# How a nanobody meets the helices of a DUF507 protein

The target is a bacterial protein containing a DUF507 domain. The sequence used here may represent just one domain of the full protein.

Target sequence: MRLNSGQIEDIANRVVRGLAKRGFFDVENADETEALLRQVIAEELRVEDRLNDEVRELMREHMDRIRRADVEYHEMFKVIKARLATEREIIL

The site is a mostly helical stretch from L58 to T86, where hydrophobic side chains mix with charged ones. The binder is a nanobody of 115 residues, with three binding loops called CDR1, CDR2 and CDR3.

Starting nanobody: QLQLVESGGGLVQAGGSMRLSCAASRNVQFDLVGWHRQAPGKQRELVAKISGRSISYADSVKGRFTISRDNTKNTVYLQMNSLKVEDTAVYYCAALDLVKMKDYWGQGTQVTVSS

The two are predicted to dock like this:
Amino acid sequence: MRLNSGQIEDIANRVVRGLAKRGFFDVENADETEALLRQVIAEELRVEDRLNDEVRELMREHMDRIRRADVEYHEMFKVIKARLATEREIIL
Amino acid sequence: QLQLVESGGGLVQAGGSMRLSCAASRNVQFDLVGWHRQAPGKQRELVAKISGRSISYADSVKGRFTISRDNTKNTVYLQMNSLKVEDTAVYYCAALDLVKMKDYWGQGTQVTVSS
């Protein structure tokens, strides 16, 4: 599941606000904590975006061989992505 | 450096069944693995293939042959039922490594169907 920047911002805000209301940290630090959380979430999602781009490039570079395999593009994409994620220990 | 070793071939009467095994030297769940066959004097043909959850068969074997994969044993199987004399061939296991885009082949196993 992919999140846009607005969704990331909303999630980070809700988490930090909820924890502040429950007394886990001071309200004055909430904005800084929210910004850090947003950055961490965004960076994690960039890992998958870079993986997707790499899979597309691999498939483009070998399109003739992939066509001869006679497997639907979307299925081939999923299989290649899963293999690369496993080899690199990326959690999807 | 993927190694594939076929086994399970031999002589069988028409109408009979036989199961071929392709033992791989590593997990092949993320590879495109297929069974091919080559009858004497004919071109090699794809019989069945499996990649992820995707499975397909040649029309000539559909309904009679079943491909499957056991990832815990790194083995791909071809269950052949209702065998016909025209199924007589050397059967090869092949895998396409989808990251390296390189094909690997086994040495083949003979299947002979007698009437």

All structures and binding changes here are computed, not measured in the lab. The mutants form a ranked series, each making one change to the best design so far, the current lead, and being compared with it. Numbering runs sequentially along each chain and follows no antibody scheme.

## The three binding loops

The nanobody mutant D31E, in CDR1, is predicted to lower affinity. Glutamate keeps the negative charge and extends it by one carbon. Neither version can be placed reliably on the target, so there are no contacts to explain the difference. D31 stays.

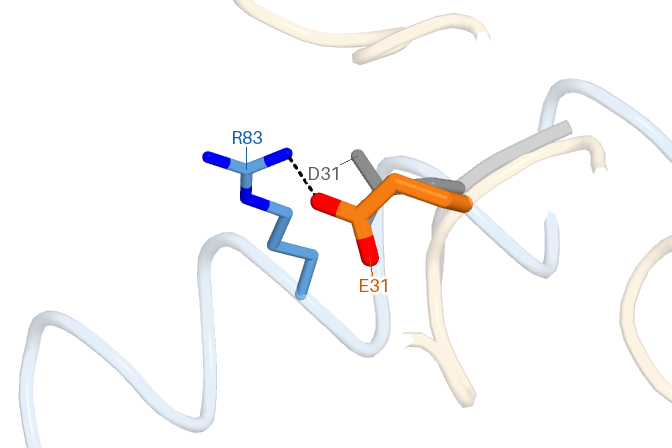
D31E near target R83, with the old side chain in gray, the new one in orange and the target in blue. Here and below, any dashes link polar atoms that lie close in one sampled model; only those that persist from model to model count as bonds in the text.

With D97A, in CDR3, predicted binding weakens. The change removes an acidic group and leaves only a methyl. That charge may be useful, but the binding geometry is uncertain both before and after. The current lead keeps D97.

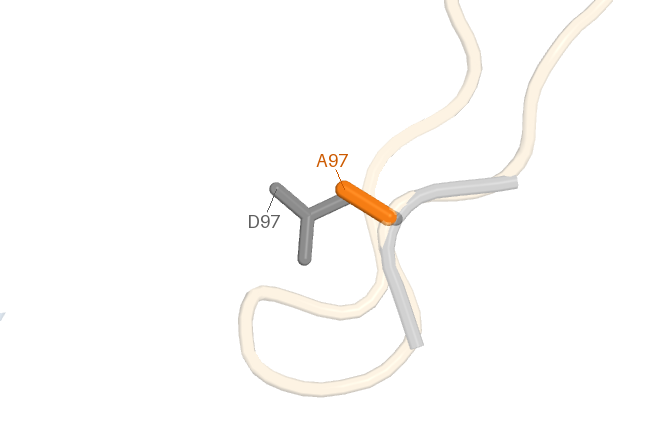
D97A, with the old binder laid onto the new pose and no target residue close enough to draw.

The modelled affinity of V99I, also in CDR3, is about equal to that of the current lead. The mutant does adopt a defined position, with its slightly larger isoleucine against target R83 and L84. That brings no clear advantage in the ranking, so valine remains.

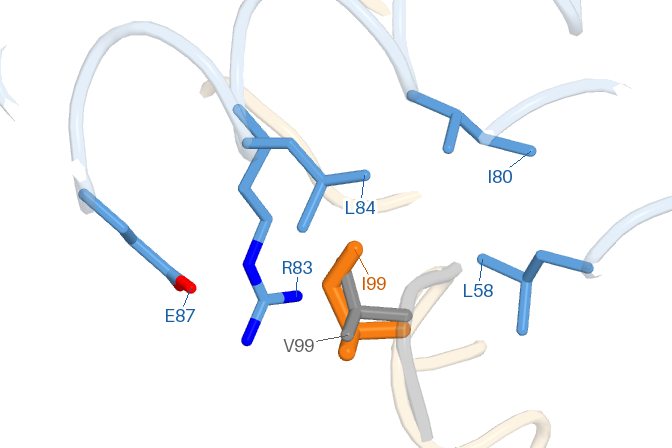
V99I among target L58, I80, R83, L84 and E87.

The K49V mutant, in CDR2, is expected to associate with the target less readily than the current lead. A long, positive side chain becomes short and nonpolar, but neither complex is certain enough to show why this matters. K49 is retained.

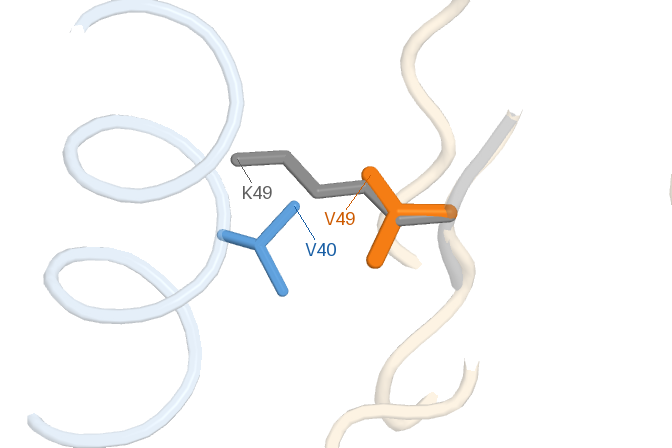
K49V near target V40, with the old binder laid onto the new pose.

M101V, in CDR3, is predicted to enhance affinity. Where the methionine version has no dependable placement, the mutant settles with its valine against target H62 and R65. A compact, branched side chain may fit beside these residues more easily than a long, flexible one. This mutant becomes the current lead.

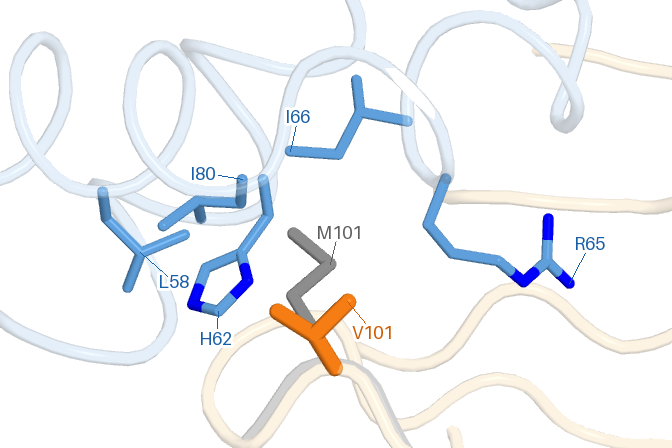
M101V with target L58, H62, R65, I66 and I80.

## CDR2 and the helix around target V79

With R53E, computed binding improves. The nanobody's arginine only grazes target E75, and the glutamate has no consistent partner, so direct contacts do not explain the gain. Reversing the charge might suit the broader electrostatics of a helix that also carries target K78 and R83. R53E is carried forward alongside M101V.

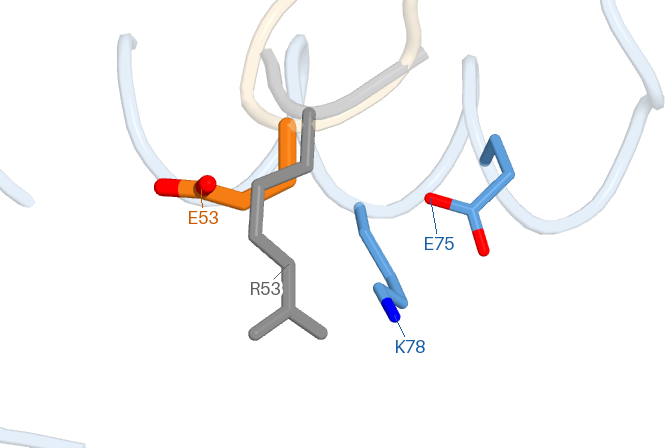
R53E with target E75 and K78.

The predicted affinity of G52M roughly matches that of the current lead. Glycine just brushes target V79, whereas methionine rests on V79 and A82. Nanobody S51 and S54 gain hydrogen bonds to target E75, and nanobody E53 leans against it, but nanobody K49 loses its salt bridge to target D70. The gains and the loss may cancel, and G52 stays.

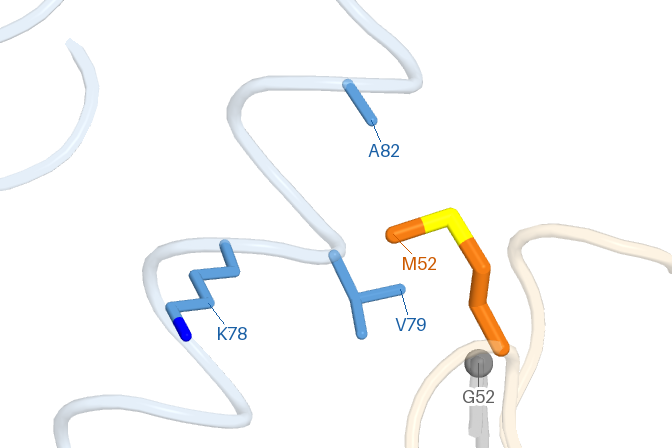
G52M beside target K78, V79 and A82.

The S51L mutant is expected to bind more readily than the current lead. Serine hardly reaches target V79, while leucine spans target V71, M76 and V79. Covering this hydrophobic patch is the likely benefit. The backbone of nanobody E53 also gains a hydrogen bond to target E75, though nanobody L98 loses touch with target V79. S51L joins the current lead.

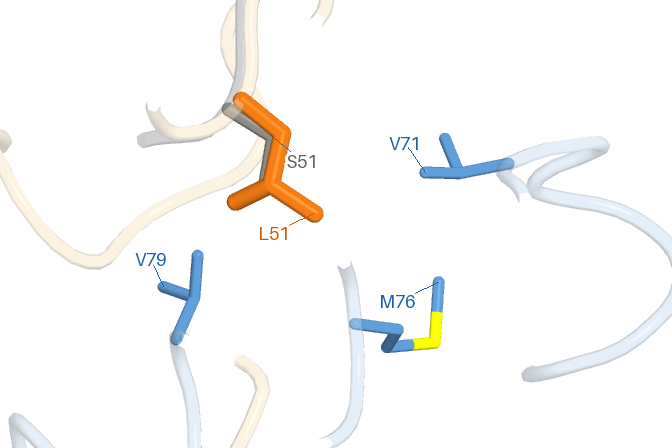
S51L with target V71, M76 and V79.

## CDR3 and CDR1 along the helical face

L98Q is predicted to lower affinity sharply. Glutamine sits against target M76 and I80 just as leucine does, but its polar amide is probably a poor match for these greasy neighbors. The salt bridges from nanobody D31 to target R83 and from nanobody K49 to target D70 also disappear. A new backbone hydrogen bond between nanobody V101 and target R65 does not compensate, and L98 is kept.

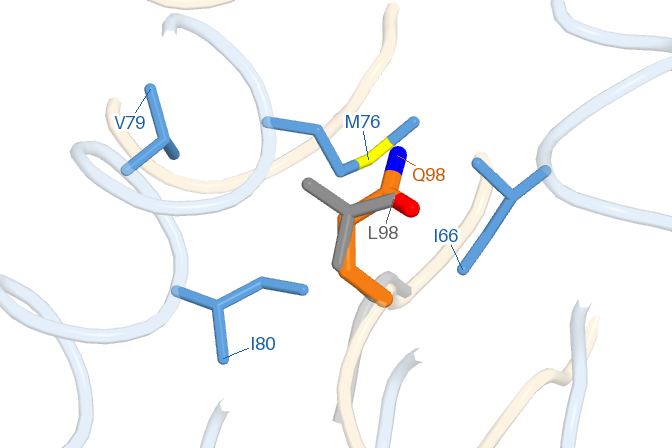
L98Q among target I66, M76, V79 and I80.

With F30Y, in CDR1, modelled binding holds steady. Phenylalanine lies across target V79, A82, R83 and T86. Tyrosine keeps the packing against V79, A82 and R83 and forms a hydrogen bond to T86. The shared aromatic ring seems to do the work, with little to gain from the hydroxyl. F30 remains.

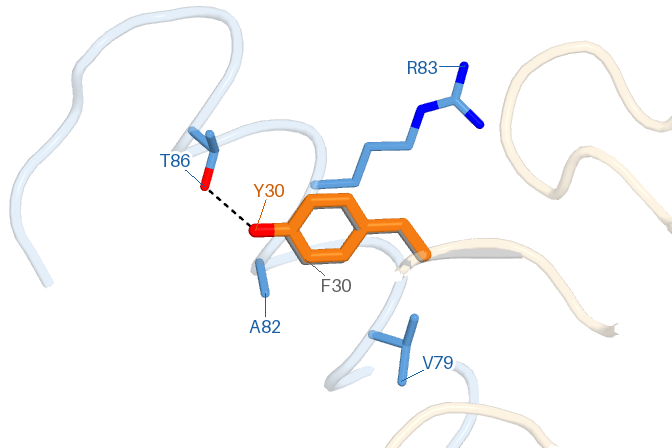
F30Y with target V79, A82, R83 and T86.

The expected affinity of F30K falls far below that of the current lead. Without the ring against target V79, A82, R83 and T86, the nanobody no longer has a reliable placement. Lysine offers no broad, flat surface, and its positive charge may be unwelcome near target R83. The change is dropped.

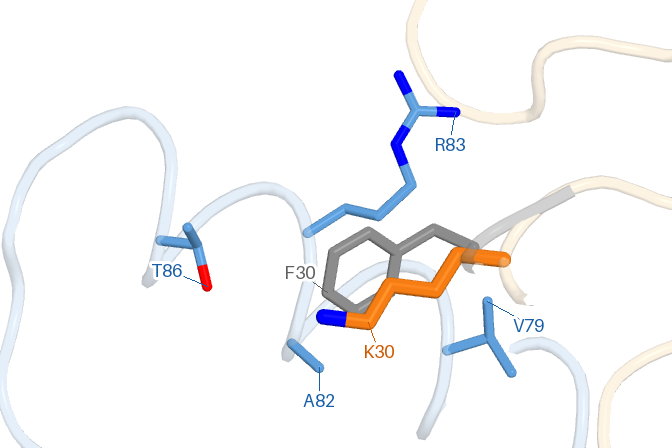
F30K shown with target V79, A82, R83 and T86.

The V99F mutant, in CDR3, is predicted to associate much less readily than the current lead. Valine nestles against target L58, R83 and L84. Phenylalanine gives up L84 and reaches H62 and I80 instead. Nanobody D31 loses its salt bridge to target R83, and nanobody L32 comes away from target V71. Since isoleucine is tolerated in the starting design, the ring may simply be too bulky here. V99 stays.

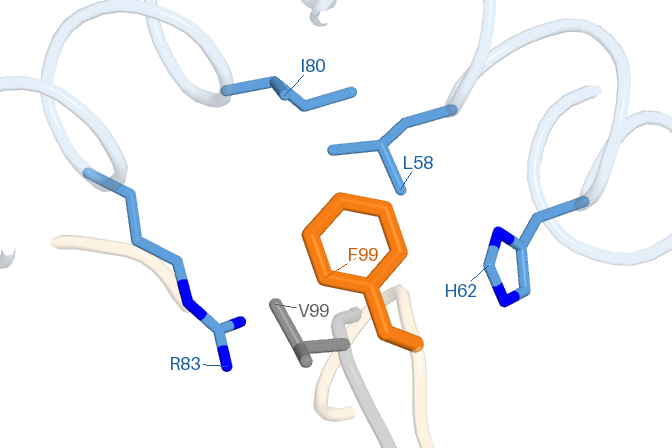
V99F with target L58, H62, I80 and R83, the old binder laid onto the new pose.

## CDR2 and the loop at target V71

S54Y is predicted to preserve affinity. Serine touches target E75, while tyrosine lies against target V71. Nanobody K49 also picks up V71, but nanobody L51 loses it, and the backbone hydrogen bond between nanobody E53 and target E75 goes. The larger residue appears to reshuffle contacts without a net benefit, so S54 is retained.

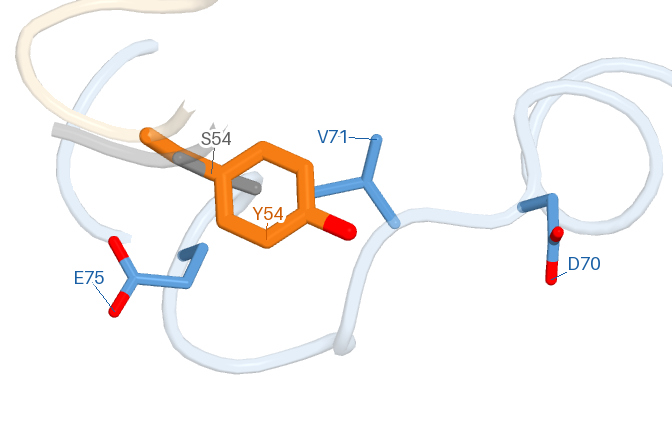
S54Y near target D70, V71 and E75.

With L51V, computed binding is essentially unchanged. The shorter valine keeps target V71 and V79 but no longer reaches M76. Nanobody L98 regains target V79, while nanobody L32 loses target V71. This patch seems to accept either branched hydrophobic residue, and the current lead keeps leucine.

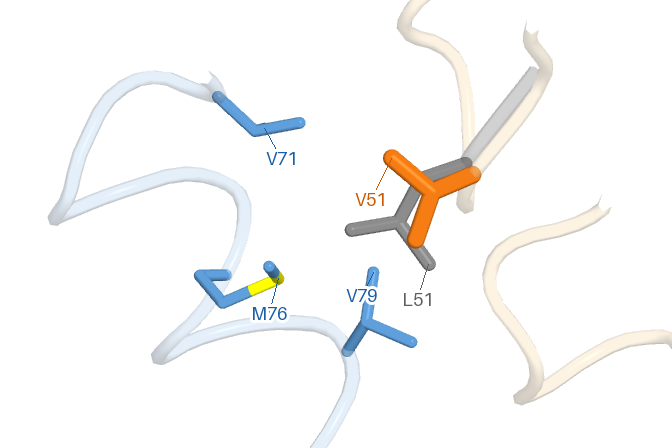
L51V with target V71, M76 and V79.

## Around target R83 and R65

The modelled affinity of F30D is far worse than that of the current lead. Of the ring's contacts with target V79, A82, R83 and T86, aspartate keeps only V79. Elsewhere, nanobody K49 trades its salt bridge with target D70 for packing against A69 and V71, nanobody L32 loses target A69, and nanobody L98 gains a backbone hydrogen bond to target H62. With both charges faring badly at position 30, lost aromatic packing is the likelier cause. F30 stays.

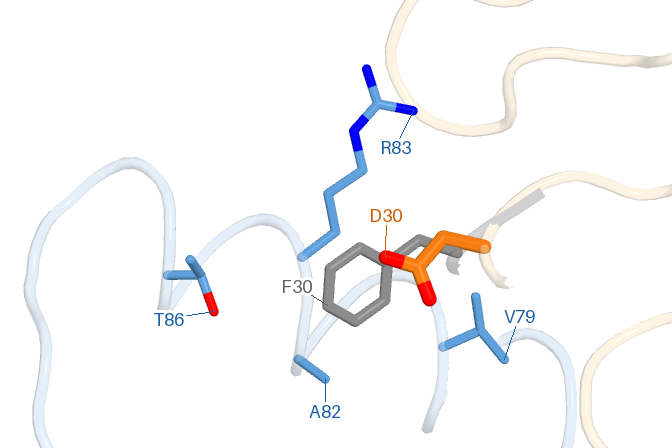
F30D beside target V79, A82, R83 and T86.

The D103W mutant, in CDR3, is expected to bind much less readily than the current lead. Aspartate forms a salt bridge with target R65, whereas tryptophan finds no lasting contact. Nanobody L96 also loses target R65, and nanobody V99 loses target L84, suggesting that the charge pair helps position the whole loop. D103 is kept.

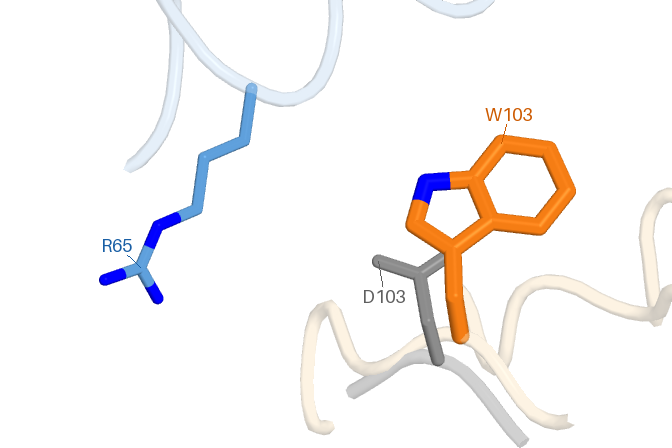
D103W near target R65.

V101A is predicted to leave affinity about the same. Alanine keeps the contact with target H62 but not R65. Nanobody V99 gains a backbone hydrogen bond to target H62 and loses L84, while nanobody L98 loses target M76. Taken with M101V, this suggests that being compact matters more here than valine's exact contacts. V101 remains.

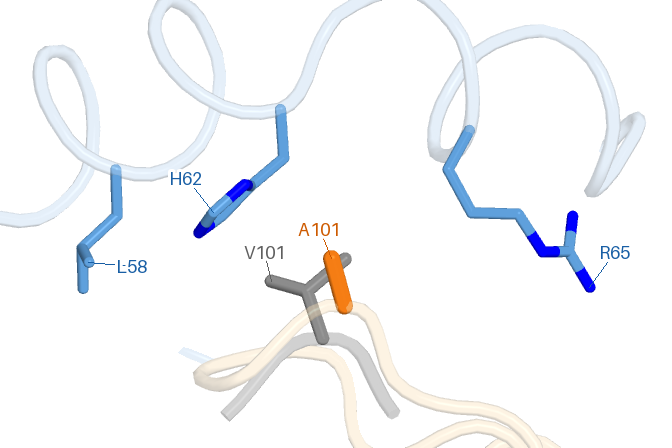
V101A with target L58, H62 and R65.

With D97W, predicted binding weakens. The salt bridge to target R83 gives way to packing against I80 and R83. Nanobody L98 gains contact with target I66, and backbone hydrogen bonds form to target R65 and H62. However, nanobody V99 loses target R83 and L84, and nanobody L32 loses target V71. Both alanine and tryptophan rank below aspartate here, which points to the value of its charge. D97 stays.

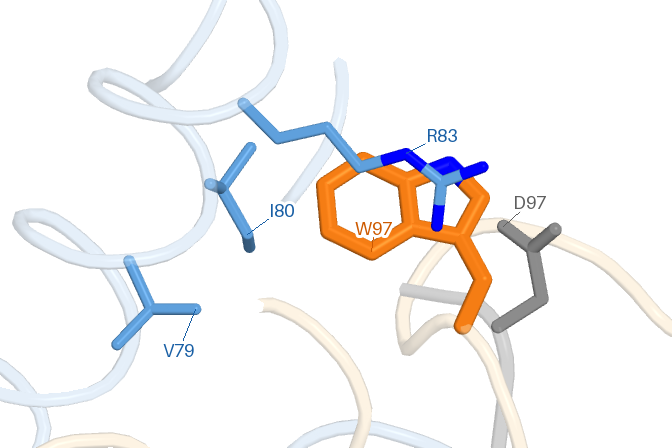
D97W with target V79, I80 and R83.

The computed affinity of L96I, in CDR3, is lower than that of the current lead. Leucine rests against target R65, but isoleucine, which branches closer to the backbone, only skims it. Nanobody D31 also loses its salt bridge to target R83, and nanobody L98 loses target M76. Shape apparently matters even at equal size, and L96 is retained.

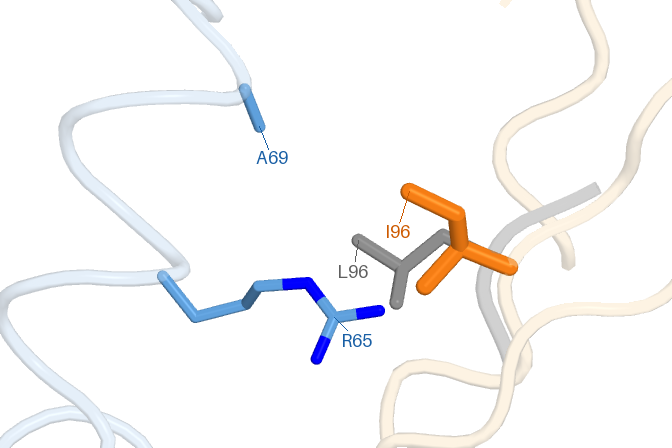
L96I beside target R65 and A69.

## The whole interface

The best design overall carries S51L, R53E and M101V. It is predicted to bind far better than the starting nanobody, and its interface is modelled with confidence.

Final nanobody: QLQLVESGGGLVQAGGSMRLSCAASRNVQFDLVGWHRQAPGKQRELVAKILGESISYADSVKGRFTISRDNTKNTVYLQMNSLKVEDTAVYYCAALDLVKVKDYWGQGTQVTVSS

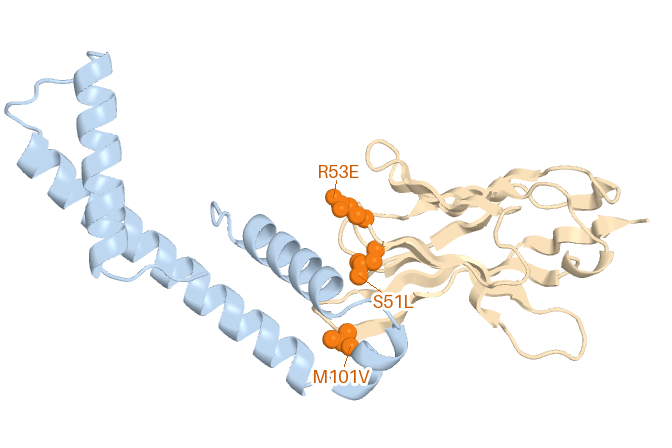
The final complex, with the target in pale blue, the binder in pale orange and the side chains that differ from the start as orange spheres.

The predictions favor a binder that covers the target's hydrophobic surface with side chains of matching shape. That means an aromatic ring at nanobody position 30, leucine or valine at 51, and leucine at 98 against target M76 and I80. The rest of CDR3 does best with leucine at 96, a modest branched residue at 99, and a compact valine or alanine at 101.

Around that packing, they favor complementary charges. Nanobody D31 and D97 pair with target R83, nanobody D103 with target R65, and nanobody K49 with target D70. Glutamate is preferred over arginine at nanobody position 53, although its final contact is a backbone hydrogen bond. Nanobody R26 sits near the like charge of target R83, but no mutant tests that position directly.

The predictions argue against a charge at nanobody position 30, a polar amide at 98, a bulky ring at 99, or tryptophan in place of the acids at 97 and 103. Extra bulk at 52 or 54 brings no expected gain. This target appears to want its hydrophobic patches covered closely while the surrounding salt bridges stay intact.